Interviewer: The target is a glutaredoxin domain-containing protein from commelinids: MGAAALSIDGAEEAPEERVGRLIQENPAVIFSRRGCCMSHVMKRLLAAVGAHPAAIELEEADEEKAAAAAGGGGLPTLFVGGVAVGGLEGLVGLHLRDHLVPMLREAGALRS

The starting antibody Fv, numbered sequentially along each chain, is: VH: QVQLVQSGAEVKKPGSSVKVSCKASGYTYTSDYFSWVRQAPGQGLEWMGRINPNNGYTNYAQKFQGRVTITADKSTSTAYMELSSLRSEDTAVYYCARGLGGSGTLGALAYWGQGTTVTVSS VL: QSVLTQPPSASGTPGQRVTISCSGSSSNDDGPFVNWYQQLPGTAPKLLIYDDDKRPRGVPDRFSGSKSGTSASLAISGLQSEDEADYYCAALDSPRIRLVFGGGIKLTVL

In silico complex, binder last:
């Protein structure tokens, strides 16, 4: 299957549908540009609390859709249970307020 | 073109359970969440919870935790809300709702069912 | 627990501009998007404004939303008799992954 193909009975999944599907299919997911070191820091923080988010490096076409889903924020961005957390600052903020672990648990991103 | 059609009105006794269905048609984003919202007579809107139809995971408002169960069948585009241990204060109109679609996020509820009246009387 | 506060009622006359407010509590201090719903008597709510200021297709441009700090506003210009309804604000309580509705405001058109 090629990267993009359209037929009259249905389109291959458009970039905006792909980002939305990935958010819904993964209790926690980080979207980033290729080579982003900040996403690795975010993954390590999440691993320290027992979470292992999906980590998706986006092609340029998908980056704007992920940013739109996050309300215009940049990359990298974390989604938990369909809720935008944002980048490293947002993640750290949740953690410092003791909201991170409860949020991950509510989303099903942690084993109880 | 988008329709959410709910099951019909129910009259229940205290202590029993009710299960309301919601079938979506014409909604392109079949993987998007179903939410349930209720409204007691003369009162405001109260969010009860939502389900992710792809994996069955739910989030419930704290008030309903332990009494509400939301389920979905993605193949038939149908969601269900069951409320147990009914009390008179559960008398309300129960709505299902879905988002604008495509974003994958929990947010604005763009499409609403017609509502199902549940009356709990002793 | 998150709370969205709305005055219980408002009124206006046809042709005027009316502004309906919604203010948040500390639990919503992450700056969540605010959505607005119109509910005509005996009907399901209708999405009127989403993500603070965006109109879904089919909503007249005389409805507008704005947000400043912890307060959101719905403005209705050119007020019409069919605008008599209940109006609810709503927002996401992101740490708890839940939606919160304001108490609603009854708008009367005189």
């Amino acid at each position: 299957m090629g990267a993009a193909a359209l037929s009259i009975d249905g389109a291959e999944e458009a970039p905006e549908e792909r980002v939305g599907r990935l958010i819904q299919e993964n209790p926690a997911v980080i979207f980033s540009r290729r080579g982003c070191c900040m996403s690795h820091v975010m993954k390590r923080l999440l691993a320290a609390v027992g979470a292992h988010p999906a980590a998706i490096e986006l092609e340029e076409a998908d980056e704007e859709k992920a940013a739109a889903a996050a309300g215009g924020g940049g990359l990298p961005t974390l989604f938990v249970g369909g809720v935008a957390v944002g980048g490293l600052e947002g993640l750290v903020g949740l953690h410092l307020r003791d909201h991170l672990v409860p949020m991950l648990r509510e989303a099903g991103a942690l084993r109880s | 073109q988008v329709q959410l059609v709910q099951s019909g009105a129910e009259v229940k006794k205290p202590g029993s359970s009710v299960k309301v269905s919601c079938k979506a048609s014409g909604y392109t984003y079949t993987s998007d969440y179903f939410s349930w919202v209720r409204q007691a007579p003369g009162q405001g809107l109260e969010w009860m919870g939502r389900i992710n139809p792809n994996n069955g995971y739910t989030n419930y408002a704290q008030k309903f935790q332990g009494r509400v169960t939301i389920t979905a069948d993605k193949s038939t585009s149908t969601a269900y809300m069951e409320l147990s241990s009914l009390r008179s204060e559960d008398t309300a109109v129960y709505y299902c709702a879905r988002g604008l679609g495509g974003s994958g996020t929990l947010g604005a509820l763009a499409y609403w069912g017609q509502g199902t009246t549940v009356t709990v009387s002793s | 627990q998150s709370v969205l506060t709305q005055p219980p009622s408002a009124s206006g006359t046809p042709g005027q501009r009316v502004t309906i407010s919604c203010s948040g509590s500390s639990s919503n201090d992450d700056g969540p998007f605010v959505n607005w719903y119109q509910q005509l008597p005996g009907t399901a709510p209708k999405l009127l404004i989403y993500d603070d200021d965006k109109r879904p297709r089919g909503v007249p441009d005389r409805f507008s939303g704005s947000k400043s700090g912890t307060s959101a506003s719905l403005a209705i210009s050119g007020l019409q008799s069919e605008d008599e309804a209940d109006y609810y604000c709503a927002a996401l309580d992101s740490p708890r992954i839940r939606l919160v509705f304001g108490g609603g405001i009854k708008l009367t058109v005189l």

Designer: Every structure and binding effect here is a computational prediction, not a measurement.

Interviewer: Does phenylalanine in place of VH Tyr33 improve, impair or maintain binding?

Designer: It is predicted to impair it. Tyrosine grazes target Gln24, Gly81 and Gly82, while phenylalanine settles against Gln24. VH Thr105 leaves target Phe79, and VH Leu106 trades its backbone hydrogen bond with target Gly82 for packing. The hydroxyl may help seat the binder.

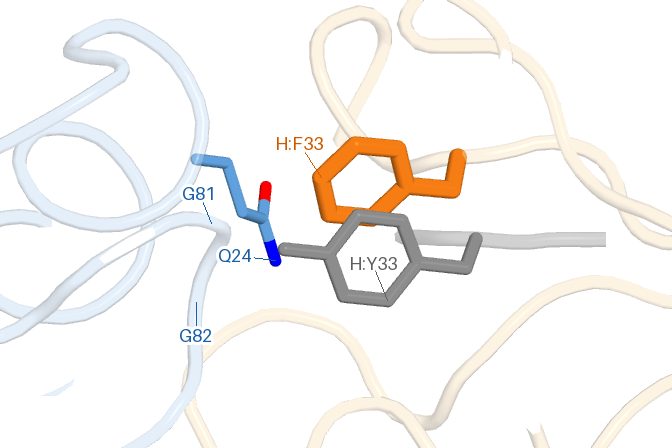
Phenylalanine (orange) in place of VH Tyr33 (gray), with target Gln24, Gly81 and Gly82 (blue). In every panel, a dashed line is a polar contact in that particular model; the text goes by what most predictions agree on, which may be fewer bonds.

Interviewer: Is a candidate with leucines in place of VH Arg50 and Gly104 worse than the start?

Designer: Yes, far worse in the prediction, and no reliable pose emerges. Losing arginine's hydrogen bond to the target's Gly81 backbone could be responsible, as could crowding where the glycine sat.

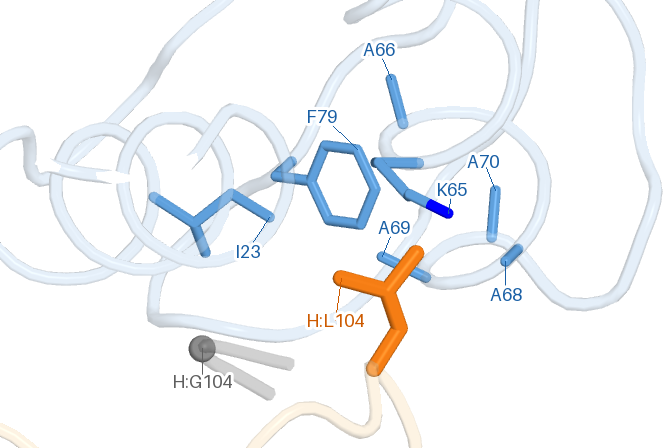
Leucine in place of VH Gly104, overlaid on the earlier pose, near target Ile23, Ala69 and Phe79.

Interviewer: Would one anticipate weaker binding with tyrosines in place of VH Asp32 and Asn54, and arginine in place of VH Asn55?

Designer: No, better binding is expected, and this becomes the working design. The pose shifts, shedding some CDR-H3 contacts, and residue 32 bonds to target Gln24 through its backbone. In CDR-H2, where both asparagines made little contact, Tyr54 lies against target Gln24 and Glu25, while Arg55 reaches target Pro27 and the Ala107 backbone. Longer side chains may bridge a gap here.

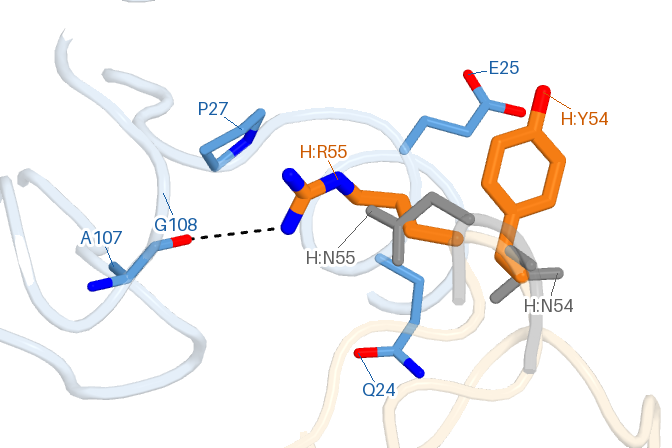
Arginine and tyrosine in place of VH Asn55 and Asn54, with target Gln24, Glu25, Pro27 and Ala107.

Interviewer: Is leucine in place of VL Ile97 harmful or helpful?

Designer: Helpful, as modelled, so it stays. This CDR-L3 residue still meets target Met103, Glu106 and Ala107, and adds Val83. Moving the branch outward seems to suit this largely hydrophobic patch, despite a lost backbone bond between VH Ser103 and target Ala69.

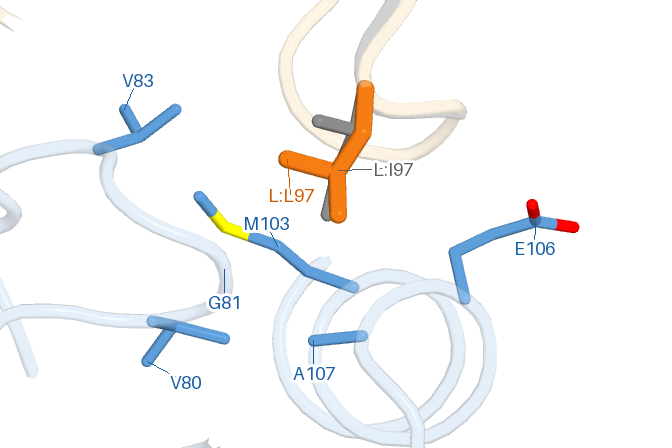
Leucine in place of VL Ile97, with target Val83, Met103, Glu106 and Ala107.

Interviewer: Would aspartate in place of VH Arg50, glutamine in place of VH Pro53 and arginine in place of VL Ser94 leave binding unaffected?

Designer: No, predicted binding drops. The new arginine gains contact with target Val83, Ala84 and Met103, but neither VH replacement engages. Bonds from VH Arg50 and Asn59 to the target backbone disappear, which may outweigh that gain.

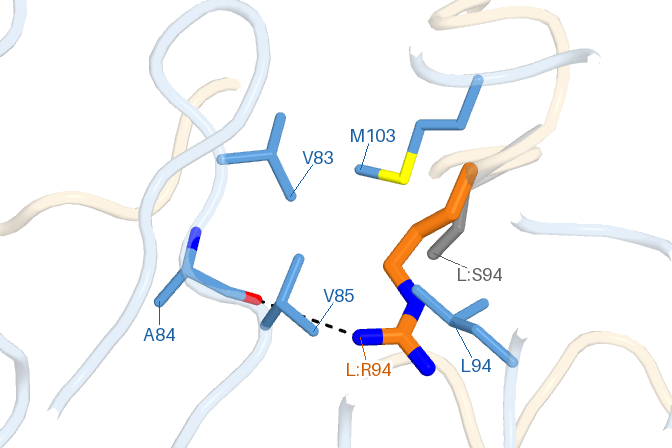
Arginine in place of VL Ser94, with target Val83, Ala84 and Met103.

Interviewer: For tighter binding, is a candidate with proline in place of VH Gly104 and glycine in place of VH Ala108 worth synthesizing?

Designer: Likely so: computed binding improves, and both carry forward. Proline rests on target Ala70, whereas glycine only skimmed Val83 and Ala84, and it may stiffen CDR-H3. Residue 108 makes no lasting contact either way, though an indirect contribution is possible.

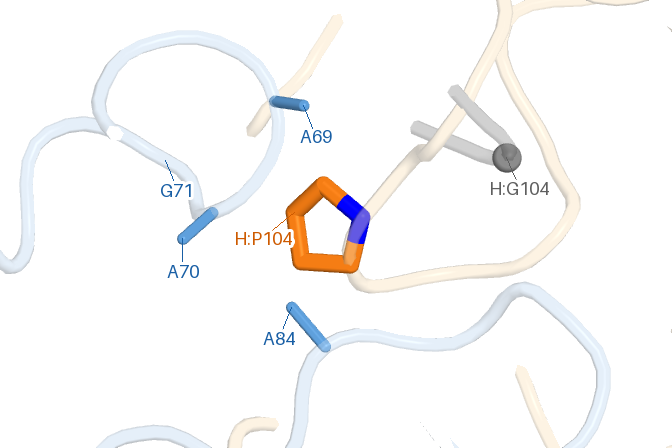
Proline in place of VH Gly104, old binder overlaid on the new pose, with target Ala70 and Ala84.

Interviewer: Estimate the effect of asparagine in place of VH Tyr54 and serine in place of VL Pro95.

Designer: Predicted binding is roughly maintained, so the working design stands. Residue 54 loses target Glu25 and residue 95 loses target His99. New contacts from VH Thr28 and Ser31 to target Glu17 may compensate.

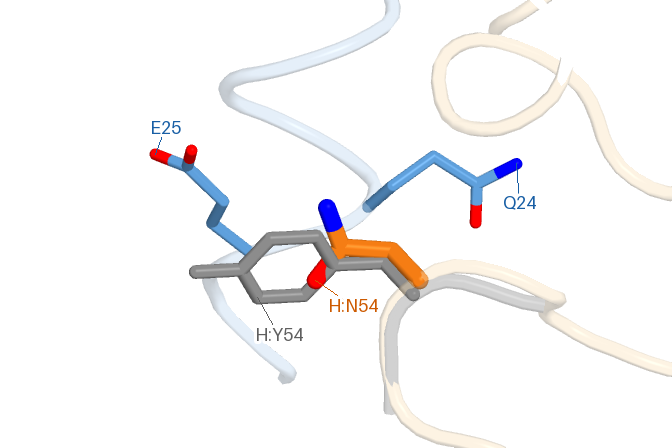
Asparagine in place of VH Tyr54, with target Gln24 and Glu25.

Interviewer: Is binding worse with tryptophan in place of VH Tyr32 and asparagine in place of VL Asp51?

Designer: Yes, it is modelled as worse. The pose shifts, yet tryptophan keeps the backbone bond to target Gln24, and asparagine sits more snugly on target Gly71. These contacts don't explain the decline.

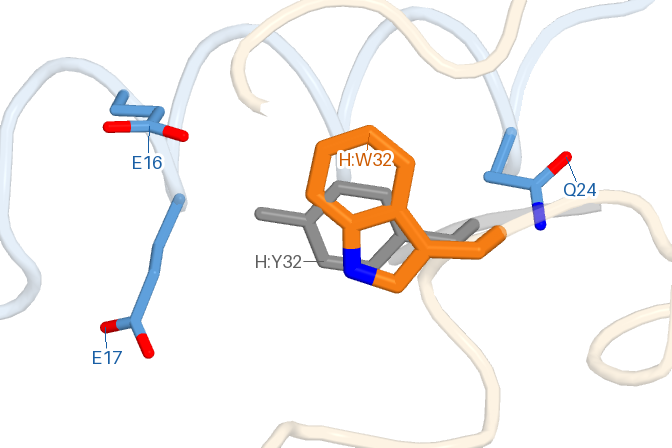
Tryptophan in place of VH Tyr32, with target Glu16, Glu17 and Gln24.

Interviewer: Would you anticipate weaker binding with threonine in place of VH Arg55 and methionine in place of VH Pro104?

Designer: Yes, weaker binding is expected. The shorter threonine loses target Pro27, and methionine gives up proline's packing on target Ala70, perhaps also loosening the loop.

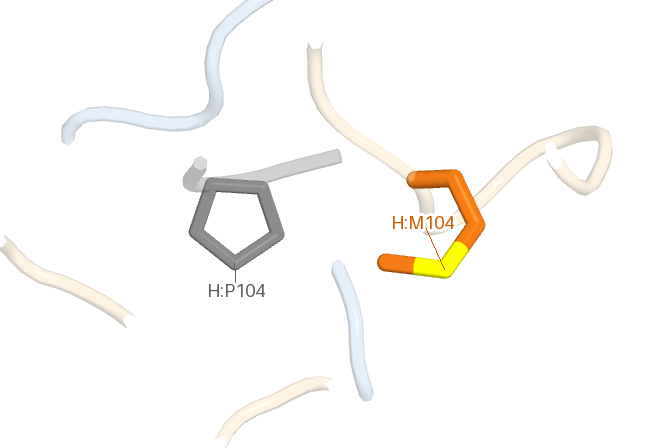
Methionine in place of VH Pro104, with the old binder overlaid on the new pose.

Interviewer: Take histidine in place of VH Tyr33, glutamine in place of VH Ser103 and leucine in place of VL Pro95. Harmful or helpful?

Designer: Very harmful, by prediction. Histidine bonds to target Gln24 but loses tyrosine's hold on Gly81 and Gly82, and VH Arg50 releases that loop too. Glutamine finds no stable partner, while leucine retains target His99. Disengagement from the glycine loop is a plausible cause.

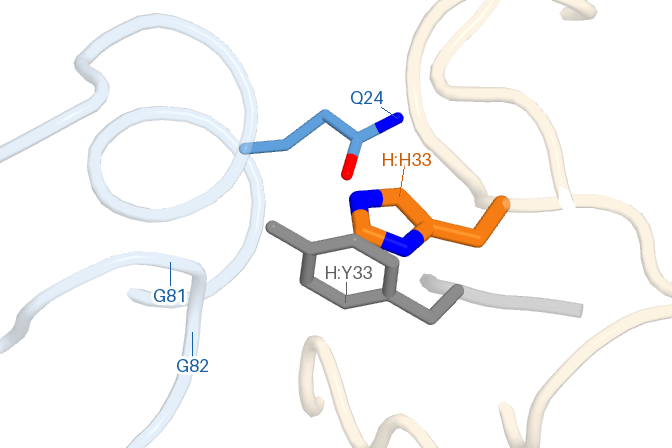
Histidine in place of VH Tyr33, with target Gln24, Gly81 and Gly82.

Interviewer: Is binding unaffected by valine in place of VH Tyr32, phenylalanine in place of VH Leu100 and lysine in place of VL Ser94?

Designer: No, computed binding falls. Valine adds packing on target Gln24, lysine adds target Val83, and residue 100 stays unengaged. However, VH Asn52 loses contacts with Gln24 and VH Tyr33 stops packing against target Gly81, which may matter more.

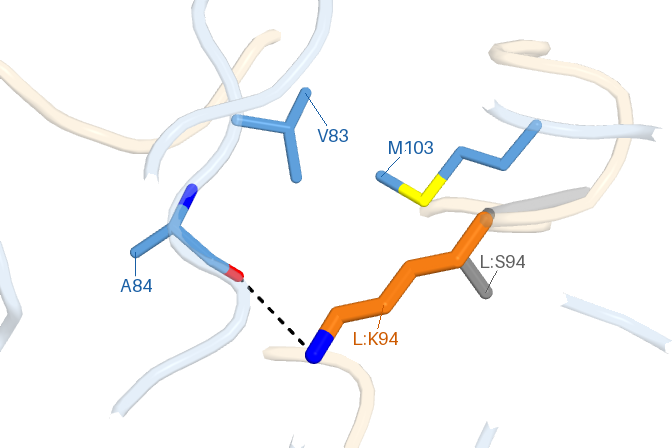
Lysine in place of VL Ser94, with target Val83, Ala84 and Met103.

Interviewer: Is glutamate in place of VH Gly101 worth making?

Designer: Probably not; predicted binding looks unchanged. Glycine only brushes target Ala69 and glutamate makes no consistent contact, so little seems gained or lost.

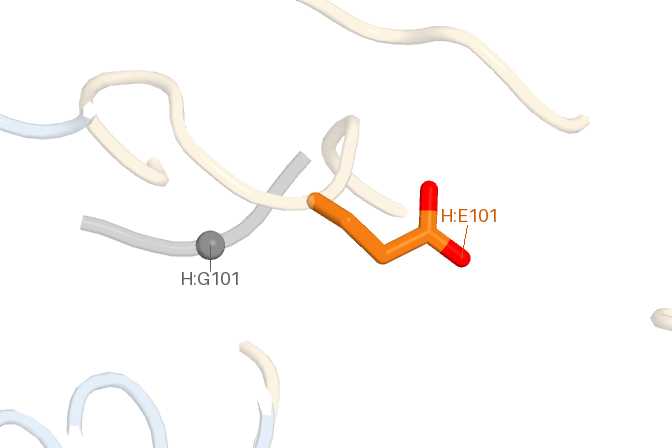
Glutamate in place of VH Gly101, with the old binder overlaid on the new pose.

Interviewer: Estimate the effect of aspartate in place of VH Asn59, leucine in place of VL Pro95 and histidine in place of VL Arg96.

Designer: They greatly impair modelled binding. Asparagine donates a hydrogen bond to the target's Glu106 backbone; aspartate cannot, and probably repels that glutamate. Histidine, like arginine, scarcely meets Glu106 but offers less positive charge. Leucine adds contact with target Pro102, evidently without rescuing the candidate.

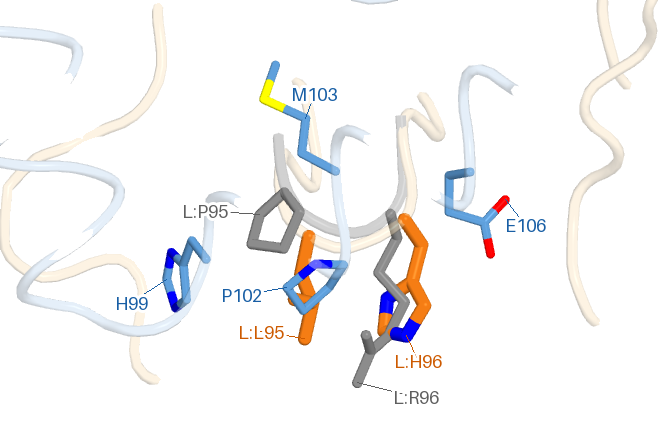
Leucine and histidine in place of VL Pro95 and Arg96, with target His99, Pro102 and Glu106.

Interviewer: In VH, is binding worse with glycine in place of Ser31, methionine in place of Tyr57 and alanine in place of Gly102?

Designer: Yes, it is predicted to be far worse. Tyrosine covers target Glu106 through Gly108 and bonds to their backbone, while methionine, lacking ring and hydroxyl, hardly touches them. That may be the main cost, though residue 31 also loses target Arg21. Residue 102 remains marginal.

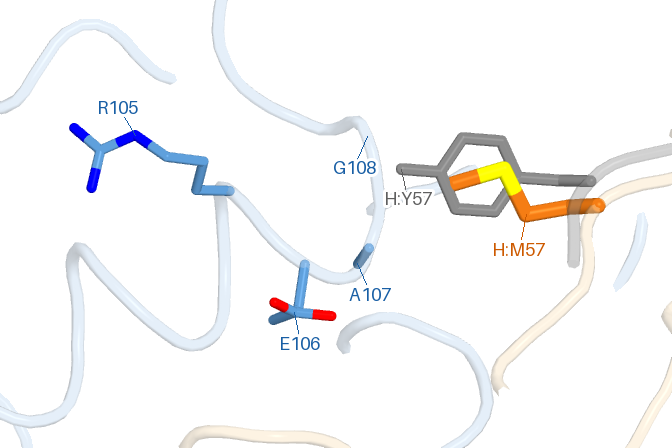
Methionine in place of VH Tyr57, with target Arg105 through Gly108.

Interviewer: Would one anticipate weaker binding with phenylalanine in place of VH Tyr32, glycine in place of VL Asp30 and proline in place of VL Leu97?

Designer: Yes, much weaker binding is expected. No trustworthy pose is available to explain it. Proline might distort CDR-L3 and forfeit leucine's fit against target Val83 and Met103, but no substitution is isolated.

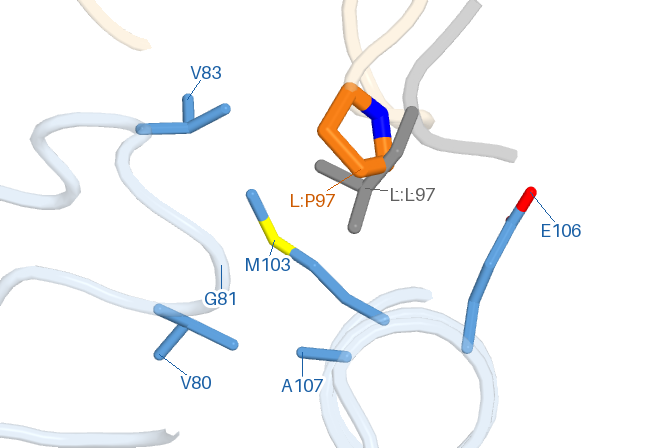
Proline in place of VL Leu97, with target Val83, Met103, Glu106 and Ala107.

Interviewer: Are prolines in place of VH Gly102 and Leu106, with leucine in place of VL Ser94, harmful or helpful?

Designer: Helpful in the prediction, and all join the working design. Pro102 turns glycine's glancing contacts into packing on target Glu16 and Gly20. Residue 106 moves from target Val83 to Ala70 and Gly71, while Leu94 keeps target Met103. A stiffer CDR-H3 and a greasier partner for methionine could both contribute.

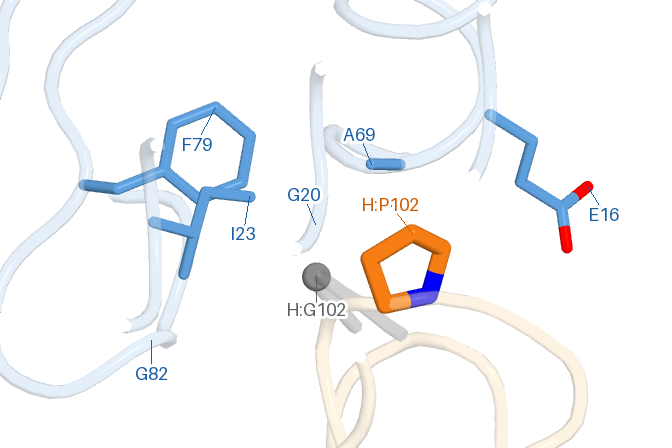
Proline in place of VH Gly102, with target Glu16 and Gly20.

Interviewer: In VH, would asparagine in place of Tyr32, valine in place of Tyr57 and leucine in place of Pro102 leave binding unaffected?

Designer: No, computed binding drops sharply. The pose shifts and leucine reaches target Val19, Lys65 and Ala69. But asparagine loses the bond Tyr32 now makes to target Glu16, and valine loses those to the target's Glu106 and Gly108 backbone. These losses probably dominate.

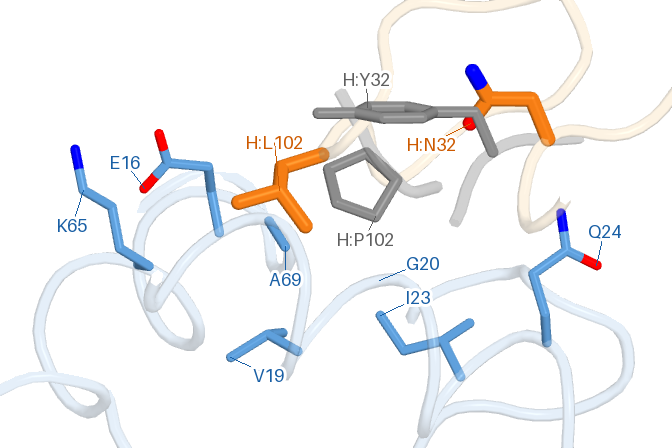
Leucine and asparagine in place of VH Pro102 and Tyr32, with target Glu16, Val19, Gln24, Lys65 and Ala69.

Interviewer: Which design is best overall?

Designer: The one carrying VH Tyr32, Tyr54, Arg55, Pro102, Pro104, Pro106 and Gly108, with VL Leu94 and Leu97. It has a confidently modelled interface and is predicted to bind far better than the start: VH: QVQLVQSGAEVKKPGSSVKVSCKASGYTYTSYYFSWVRQAPGQGLEWMGRINPYRGYTNYAQKFQGRVTITADKSTSTAYMELSSLRSEDTAVYYCARGLGPSPTPGGLAYWGQGTTVTVSS VL: QSVLTQPPSASGTPGQRVTISCSGSSSNDDGPFVNWYQQLPGTAPKLLIYDDDKRPRGVPDRFSGSKSGTSASLAISGLQSEDEADYYCAALDLPRLRLVFGGGIKLTVL

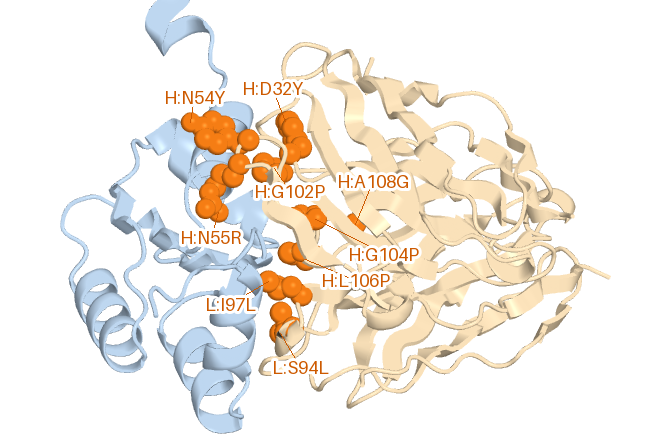
The final complex, with the target pale blue, the binder pale orange and substituted side chains as orange spheres.

Interviewer: What does this target want from a binder?

Designer: The predictions favor hydrogen-bond donors facing its exposed backbone: VH Tyr33 and Arg50 at target Gly81, and VH Tyr57 and Asn59 around target Glu106. They favor VH tyrosines at 32 and 54 along the target helix from Glu16 to Glu25, and a long side chain at VH 55. CDR-H3 prolines fare well, as do VL leucines against target Met103, though only Leu97's benefit is isolated.

They disfavor replacing VH Tyr33, even with phenylalanine. Judging from combined substitutions, also avoid removing VH Arg50 or Tyr57, placing negative charge beside target Glu106, or putting proline at VL 97. Extra packing often fails to improve predicted binding when those polar anchors are lost.